Student: A glutamate lies among the oily side chains on one sheet of our target, small ribosomal subunit protein bS6. How does a binder cover such a mixed surface?

Target sequence: MRHYENLVIVKPTLTEEEIKNTIALVEEVITANGGEIVARDAMGMKKLAYPIEKNARGYFYVMYYKAAPAAIAEIERRFRINEEILRFVTMKYDSKREIAAWNGMVEKTKKPAPTAAVAEKKEEAAS

Starting minibinder, 91 residues: HRIRSLEYVFSNERALEERGEALASYRLEDDRGEVYYLHALLFREGGEYGAQVVSREVPEAVTARARTPEAFERELEAAAREQALAVLRAQ

The two are predicted to dock like this:
């Protein structure tokens, strides 16, 4: 099992419900191929650095997972044929430094009660 | 809230040169010791280099573009710093 990250950009023209369904599908693609999703980051709608298929925006979703390297080709094939996915990038984290970074990102995303989720004082109105 | 360090955590520059796209990360540490991460989606198109720098804390991305690797390195660093400052302002 190796450490992976997928950044997926979903079409901005989908409704929130359609985006949610697409996200569920991309997670299923990983788990159906024996991947274990360790953390997720719904980064939301952002302006693209360059248009993709005439879209200037996209919904960004990040998944940190462990999988056998042999599973990656099929995972990427499933993403490539999904018309709701504008772009995806898969990164493999191999060196000690890379894995430490992967763990740091996972811990930041998964473990800290996000300041917003502290429930008590903070509802995340950062300003 | 000031930047104590902003480190390029890993580089997949071979992927950028070979496949025209890559993902990079930055580790931001502020003067309180809090750690945040940025993601840079890198691409090459039409002889240009480009980046979209994003974070979980800030809804707006910062872009960088340049025609040469040397200029791109500077523009990417500037974009990462701008995104980092936006992260800290959101705190």
């Amino acid at each position: 099992m190796r450490h992976y990250e997928n950044l997926v950009i979903v079409k901005p023209t989908l409704t929130e419900e359609e985006i949610k369904n697409t996200i569920a599908l991309v997670e299923e693609v990983i788990t159906a191929n024996g991947g274990e999703i360790v953390a997720r980051d719904a980064m939301g709608m952002k302006k693209l650095a360059y248009p993709i298929e005439k879209n200037a925006r996209g919904y960004f979703y990040v998944m940190y997972y462990k999988a056998a390297p042999a599973a990656i080709a099929e995972i990427e094939r499933r993403f490539r044929i999904n018309e709701e996915i504008l772009r995806f990038v898969t990164m493999k984290y191999d060196s000690k430094r890379e894995i430490a970074a992967w763990n740091g990102m996972v811990e930041k995303t998964k473990k800290p009660a996000p300041t917003a989720a502290v429930a008590e004082k903070k509802e995340e109105a950062a300003s | 809230h000031r930047i104590r360090s902003l480190e390029y955590v890993f580089s997949n520059e071979r992927a950028l040169e070979e496949r025209g796209e890559a993902l990079a990360s930055y580790r931001l540490e502020d003067d309180r010791g809090e750690v945040y991460y940025l993601h840079a989606l890198l691409f090459r198109e039409g002889g240009e280099y480009g980046a979209q720098v994003v974070s979980r804390e800030v809804p707006e991305a910062v872009t960088a573009r340049a025609r040469t690797p040397e200029a791109f390195e500077r523009e990417l660093e500037a974009a990462a710093r701008e995104q980092a400052l936006a992260v800290l302002r959101a705190q």

Tutor: Mostly with its own strands. Binder His39 hydrogen-bonds to that glutamate, Glu5, while other side chains rest on the target's Tyr50, Met91 and Met105. All the structures and binding outcomes here are computational estimates, with no measurement behind them.

Student: What does the swap Phe43Leu do to the binder?

Tutor: It ranks about level with the start, which remains the current lead. Leucine lies against target Tyr50 as phenylalanine does, so this strand position apparently needs no aromatic ring.

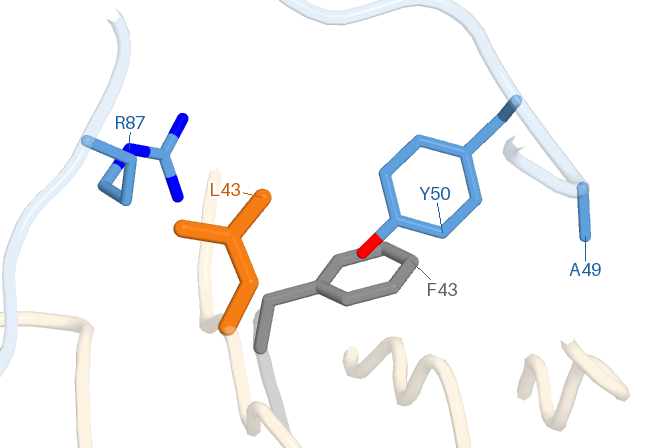
Phe43Leu near target Tyr50, with the old side chain in gray, the new one in orange and target residues in blue. Here and below, any dashes link polar atoms that lie close in one sampled model; the text counts only contacts that most of the models share.

Student: And Glu21Gln + Leu28Phe?

Tutor: Predicted binding hardly changes, so neither is kept. Binder residue 21 trades its salt bridge with target Arg87 for a hydrogen bond to the Phe88 backbone and contact with Val89, perhaps an even exchange. Along the same binder strand, residue 28 has no lasting target contact in either form.

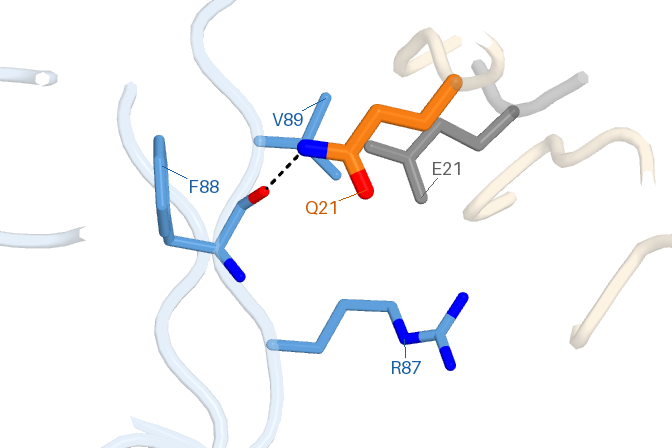
Glu21Gln beside target Arg87, Phe88 and Val89.

Student: What about Glu21Asp?

Tutor: That also ties with the start. Aspartate keeps the charge but is shorter, losing the bridge to target Arg87 and only grazing Phe88 and Val89. Elsewhere, binder Arg19 pairs with target Glu76.

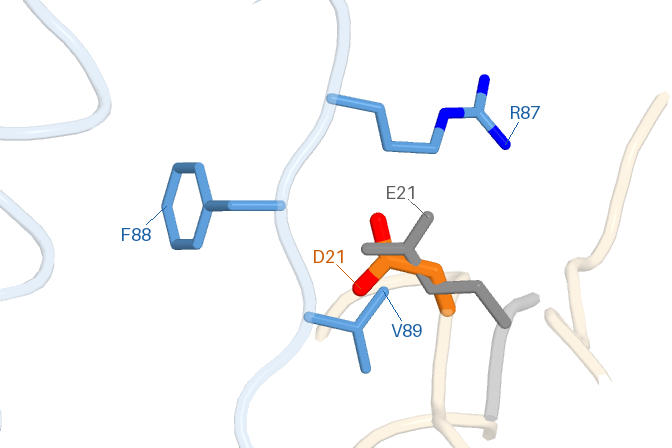
Glu21Asp with target Arg87, Phe88 and Val89.

Student: How does Phe10Ala + Ser25Val fare?

Tutor: It ranks far higher and becomes the current lead. On the binder's first strand, Phe10 touches target Met91, Tyr93 and Glu98, whereas alanine keeps only Tyr93. On the second, valine meets target Met105 as serine does. Binder Asn12 gains a hydrogen bond to the target's Thr90 backbone, and binder Tyr37 reaches target Ala101.

Removing the ring may let the binder settle differently, and valine suits both a strand and a methionine neighbor. The swaps arrive together, though, so neither can take the credit.

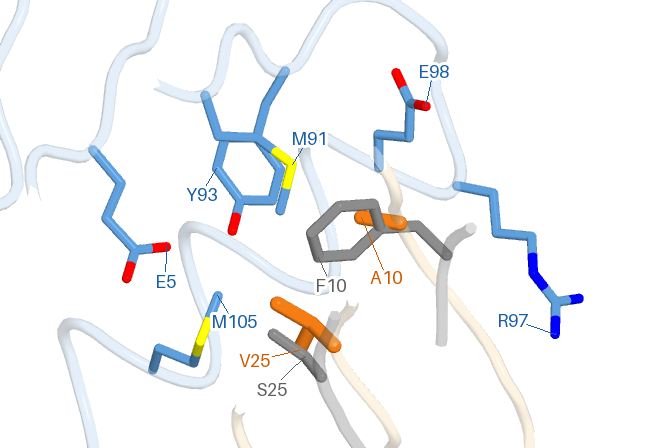
Phe10Ala + Ser25Val facing target Met91, Tyr93, Glu98 and Met105.

Student: On that design, what does Phe43Trp do?

Tutor: The ranking barely moves, and phenylalanine stays. Tryptophan preserves the contact with target Tyr50 and adds a hydrogen bond to it, with no evident benefit.

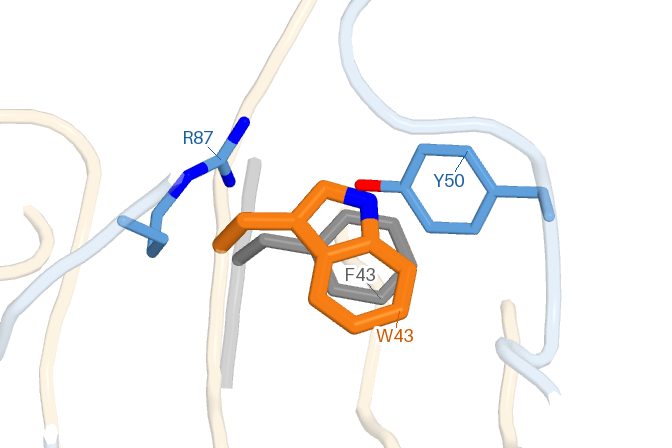
Phe43Trp near target Tyr50 and Arg87.

Student: Ser11Pro + Gln52Asn?

Tutor: This variant is predicted to bind about as well, and is set aside. Binder residue 11 only brushes target Met91 and Glu98 either way. On the fourth strand, Asn52 still touches target Leu48, while its hydrogen bond moves from the backbone of Ala49 to that of Tyr50. That loop seems to accept either amide.

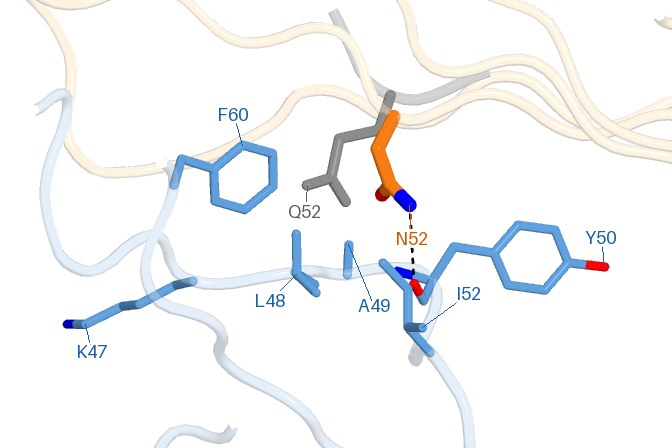
Gln52Asn alongside target Leu48, Ala49 and Tyr50.

Student: What happens with His39Thr + Arg56Asn?

Tutor: The pair is predicted to destabilize the complex and is dropped. His39, on the binder's third strand, hydrogen-bonds to target Glu5 and Tyr64, while threonine scarcely reaches Glu5. In a binder loop, Arg56 forms a salt bridge with target Asp41 and bonds to the Lys111 backbone. Asparagine instead hydrogen-bonds to Asp41 and touches Met43. Thinning both polar networks at once may be the cost.

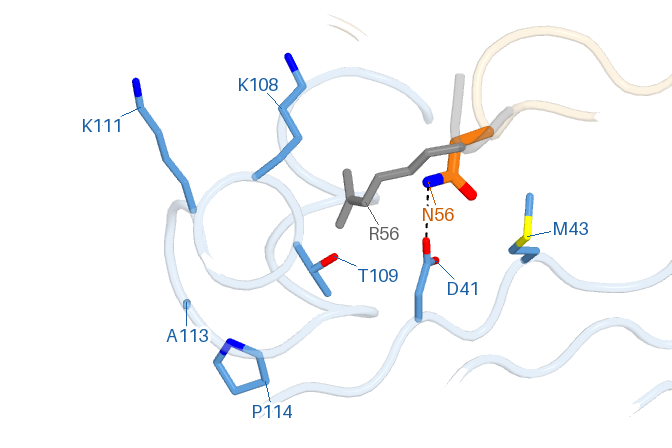
Arg56Asn among target Asp41, Met43, Lys108 and Lys111.

Student: And Tyr8Met?

Tutor: It is predicted to bind better, making it the current lead. Both side chains on this first-strand position only skim target Arg97. Binder Leu41 gains contact with target Phe60, but the contacts don't really explain the improvement.

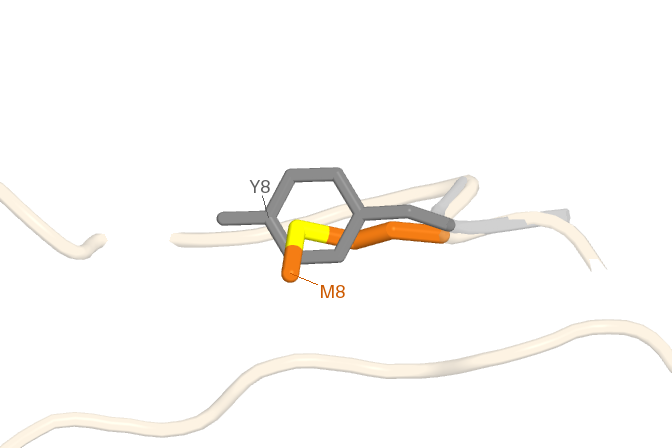
Tyr8Met, with no target residue close enough to draw.

Student: How about Ser55Ala + Arg56Val?

Tutor: It ranks about the same, so the current lead stands. Binder residue 55 bonds to target Lys46 through its backbone, which alanine preserves. Valine gives up arginine's links to target Asp41, Lys108 and Lys111 and leans on Met43, while binder Glu60 meets target Lys47. The new contacts may offset the loss.

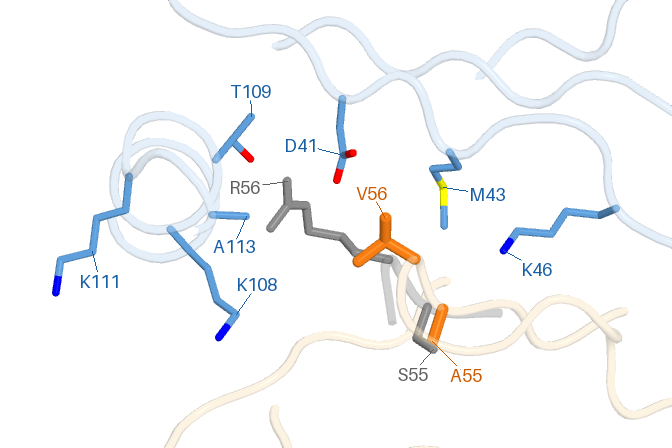
Ser55Ala + Arg56Val near target Asp41, Met43, Lys46 and Lys108.

Student: Glu7Lys + Glu21Asp?

Tutor: Predicted stability is essentially unchanged, and neither swap is kept. Binder residue 7 loses its salt bridge to target Arg97, and residue 21 exchanges its bridge to target Arg87 for contact with Val89. Those bridges look dispensable, as often happens where water competes for the charges.

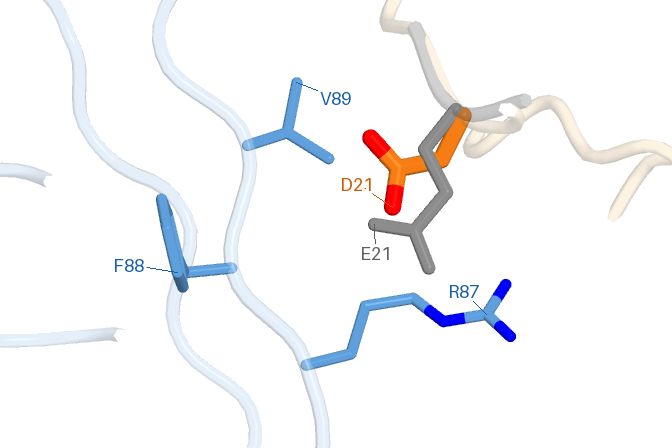
Glu21Asp next to target Arg87, Phe88 and Val89.

Student: What comes of Val35Ser + Arg65Tyr?

Tutor: A tie, leaving the current lead in place. Binder residue 35 holds target Lys108 through its backbone with either side chain. On the fifth strand, tyrosine rests on target Tyr50 much as arginine does.

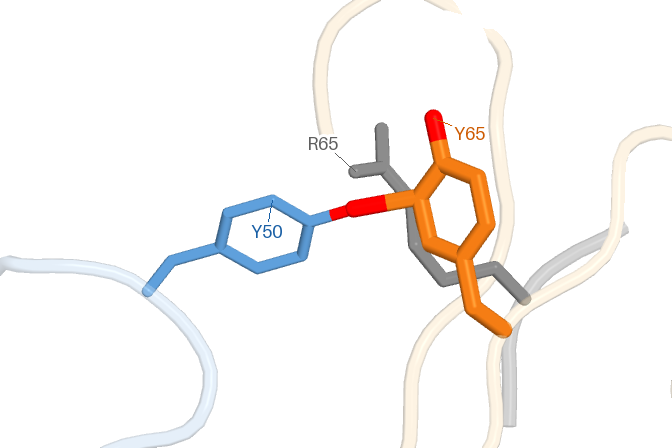
Arg65Tyr beside target Tyr50.

Student: And Val25Arg + His39Ser?

Tutor: It ranks alongside the current lead without replacing it. Serine loses histidine's contacts, including the bond to target Glu5. However, binder Arg25 forms a salt bridge with that glutamate and bonds to target Tyr64 while still touching Met105. One strand may be taking over its neighbor's polar job.

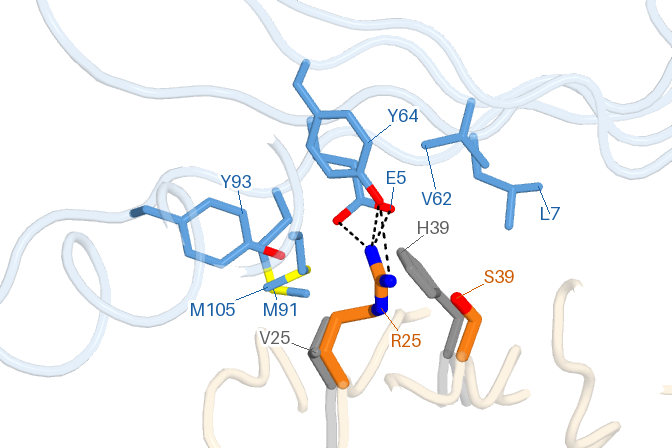
Val25Arg + His39Ser around target Glu5, Tyr64 and Met105.

Student: What does Ala10Ile do?

Tutor: Predicted binding stays similar, and alanine is retained. Isoleucine adds target Met91 and Glu98 to the Tyr93 contact, matching the original phenylalanine's partners. So binder position 10 need not be tiny, and touching more residues does not by itself help.

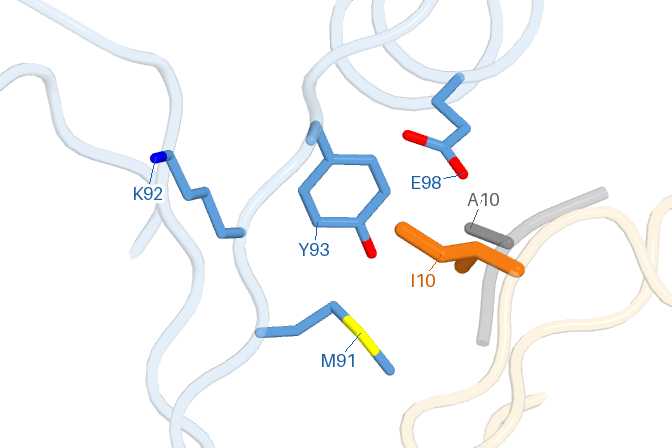
Ala10Ile facing target Met91, Tyr93 and Glu98.

Student: Leu23Phe + Arg56Leu?

Tutor: This one ranks lower and is discarded. On the binder's second strand, phenylalanine spreads beyond target Met91 to Glu5, Leu7 and Val89. Binder Leu56 loses arginine's polar links and, unlike valine, hardly meets target Met43. The cause could be that uncompensated loss, crowding by the ring, or both.

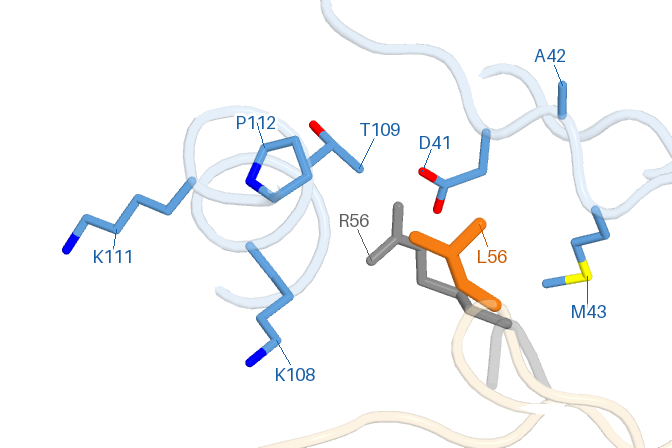
Arg56Leu near target Asp41, Ala42, Met43 and Lys108.

Student: How does Arg19Glu fare?

Tutor: It makes no real difference to the ranking and isn't carried forward. This position on the binder's first helix has no persistent target contact with either charge, which probably explains the indifference.

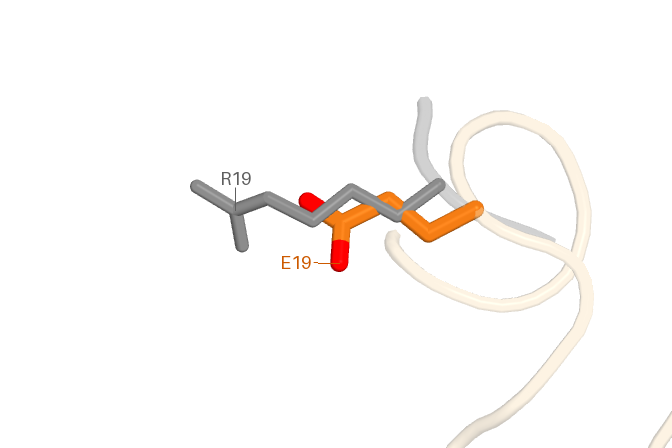
Arg19Glu, with no target residue near enough to show.

Student: And Val58Glu?

Tutor: The variant is predicted to bind about equally, so valine stays. This binder loop residue bonds to target Lys46 through its backbone, and glutamate does the same.

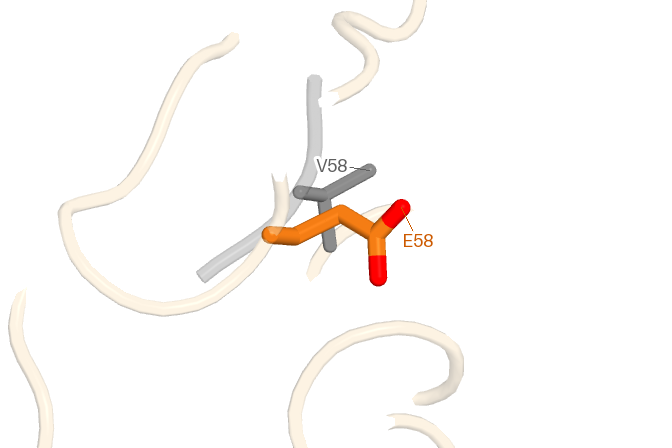
Val58Glu, with no target residue within drawing range.

Student: What about Val9Tyr + Val25Lys?

Tutor: It is predicted to bind far worse and is rejected. Binder Tyr9 extends past valine's partner, target Ala101, to Met105. Binder Lys25 also touches that methionine, adding target Met91, Tyr93 and a salt bridge to Glu5. Two larger side chains may crowd the target's helix, or lysine's charge may be partly buried. Arginine at 25 is tolerated alongside Ser39, so positive charge alone is an unlikely explanation.

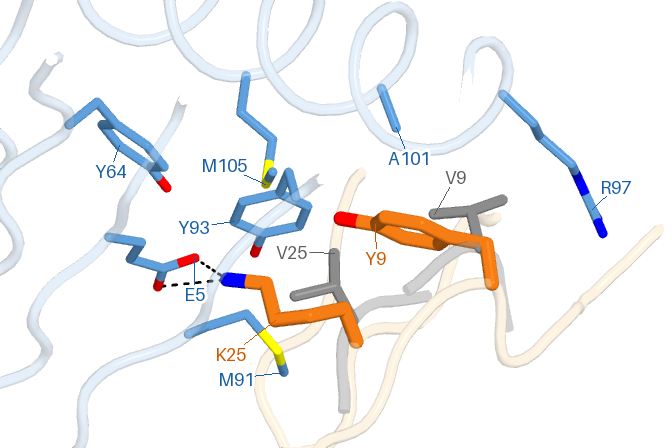
Val9Tyr + Val25Lys among target Glu5, Tyr93, Ala101 and Met105.

Student: And Glu21Gln + Pro59Gln?

Tutor: The pair is predicted to stabilize the complex and becomes the current lead. Binder Gln21 loses the salt bridge but still touches target Arg87, adding Val89 and a hydrogen bond to the Phe88 backbone. In the binder loop, Pro59 only grazes the target, whereas Gln59 makes a backbone-to-backbone hydrogen bond with target Lys47.

Replacing proline frees the backbone and supplies an amide hydrogen, which may help the chains pair. Glu21Gln is neutral in its earlier pairing, which hints at position 59, but no variant isolates that swap.

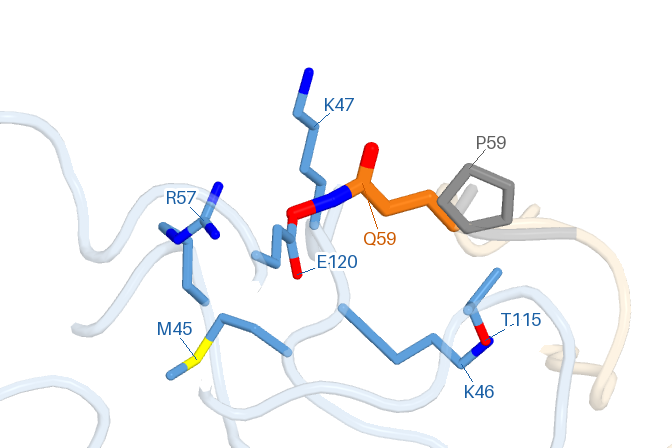
Pro59Gln alongside target Met45, Lys46 and Lys47.

Student: Which design ranks highest overall?

Tutor: That one, far above the start. It carries Tyr8Met + Phe10Ala + Glu21Gln + Ser25Val + Pro59Gln.

Its sequence: HRIRSLEMVASNERALEERGQALAVYRLEDDRGEVYYLHALLFREGGEYGAQVVSREVQEAVTARARTPEAFERELEAAAREQALAVLRAQ

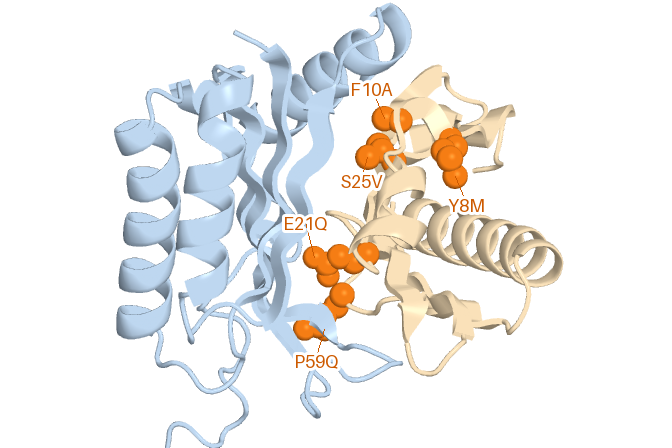
The whole final complex, with the target in pale blue, the binder in pale orange and side chains that differ from the start as orange spheres.

Student: So what does this target want from a binder?

Tutor: The predictions favor compact, nonpolar side chains over the target's Met91, Tyr93, Ala101 and Met105. On the binder, that means valine at 9 and 25, alanine or isoleucine at 10, and leucine at 23. Methionine is preferred to tyrosine at 8, for unclear reasons.

They also favor a polar partner for target Glu5, either binder His39 or Arg25 paired with Ser39. Binder Arg56 links target Asp41 to the backbone at Lys108 and Lys111, though valine with Ala55 does about as well. The top design has glutamine at 21 and 59, with its loop bonding through the backbone to target Lys46 and Lys47. Against target Tyr50, binder position 43 accepts leucine, phenylalanine or tryptophan.

The combinations to avoid are those that rank lower: tyrosine at 9 with lysine at 25, and losing Arg56 while also shortening His39 or enlarging Leu23. Extra contacts and salt bridges alone are a poor guide to predicted binding here.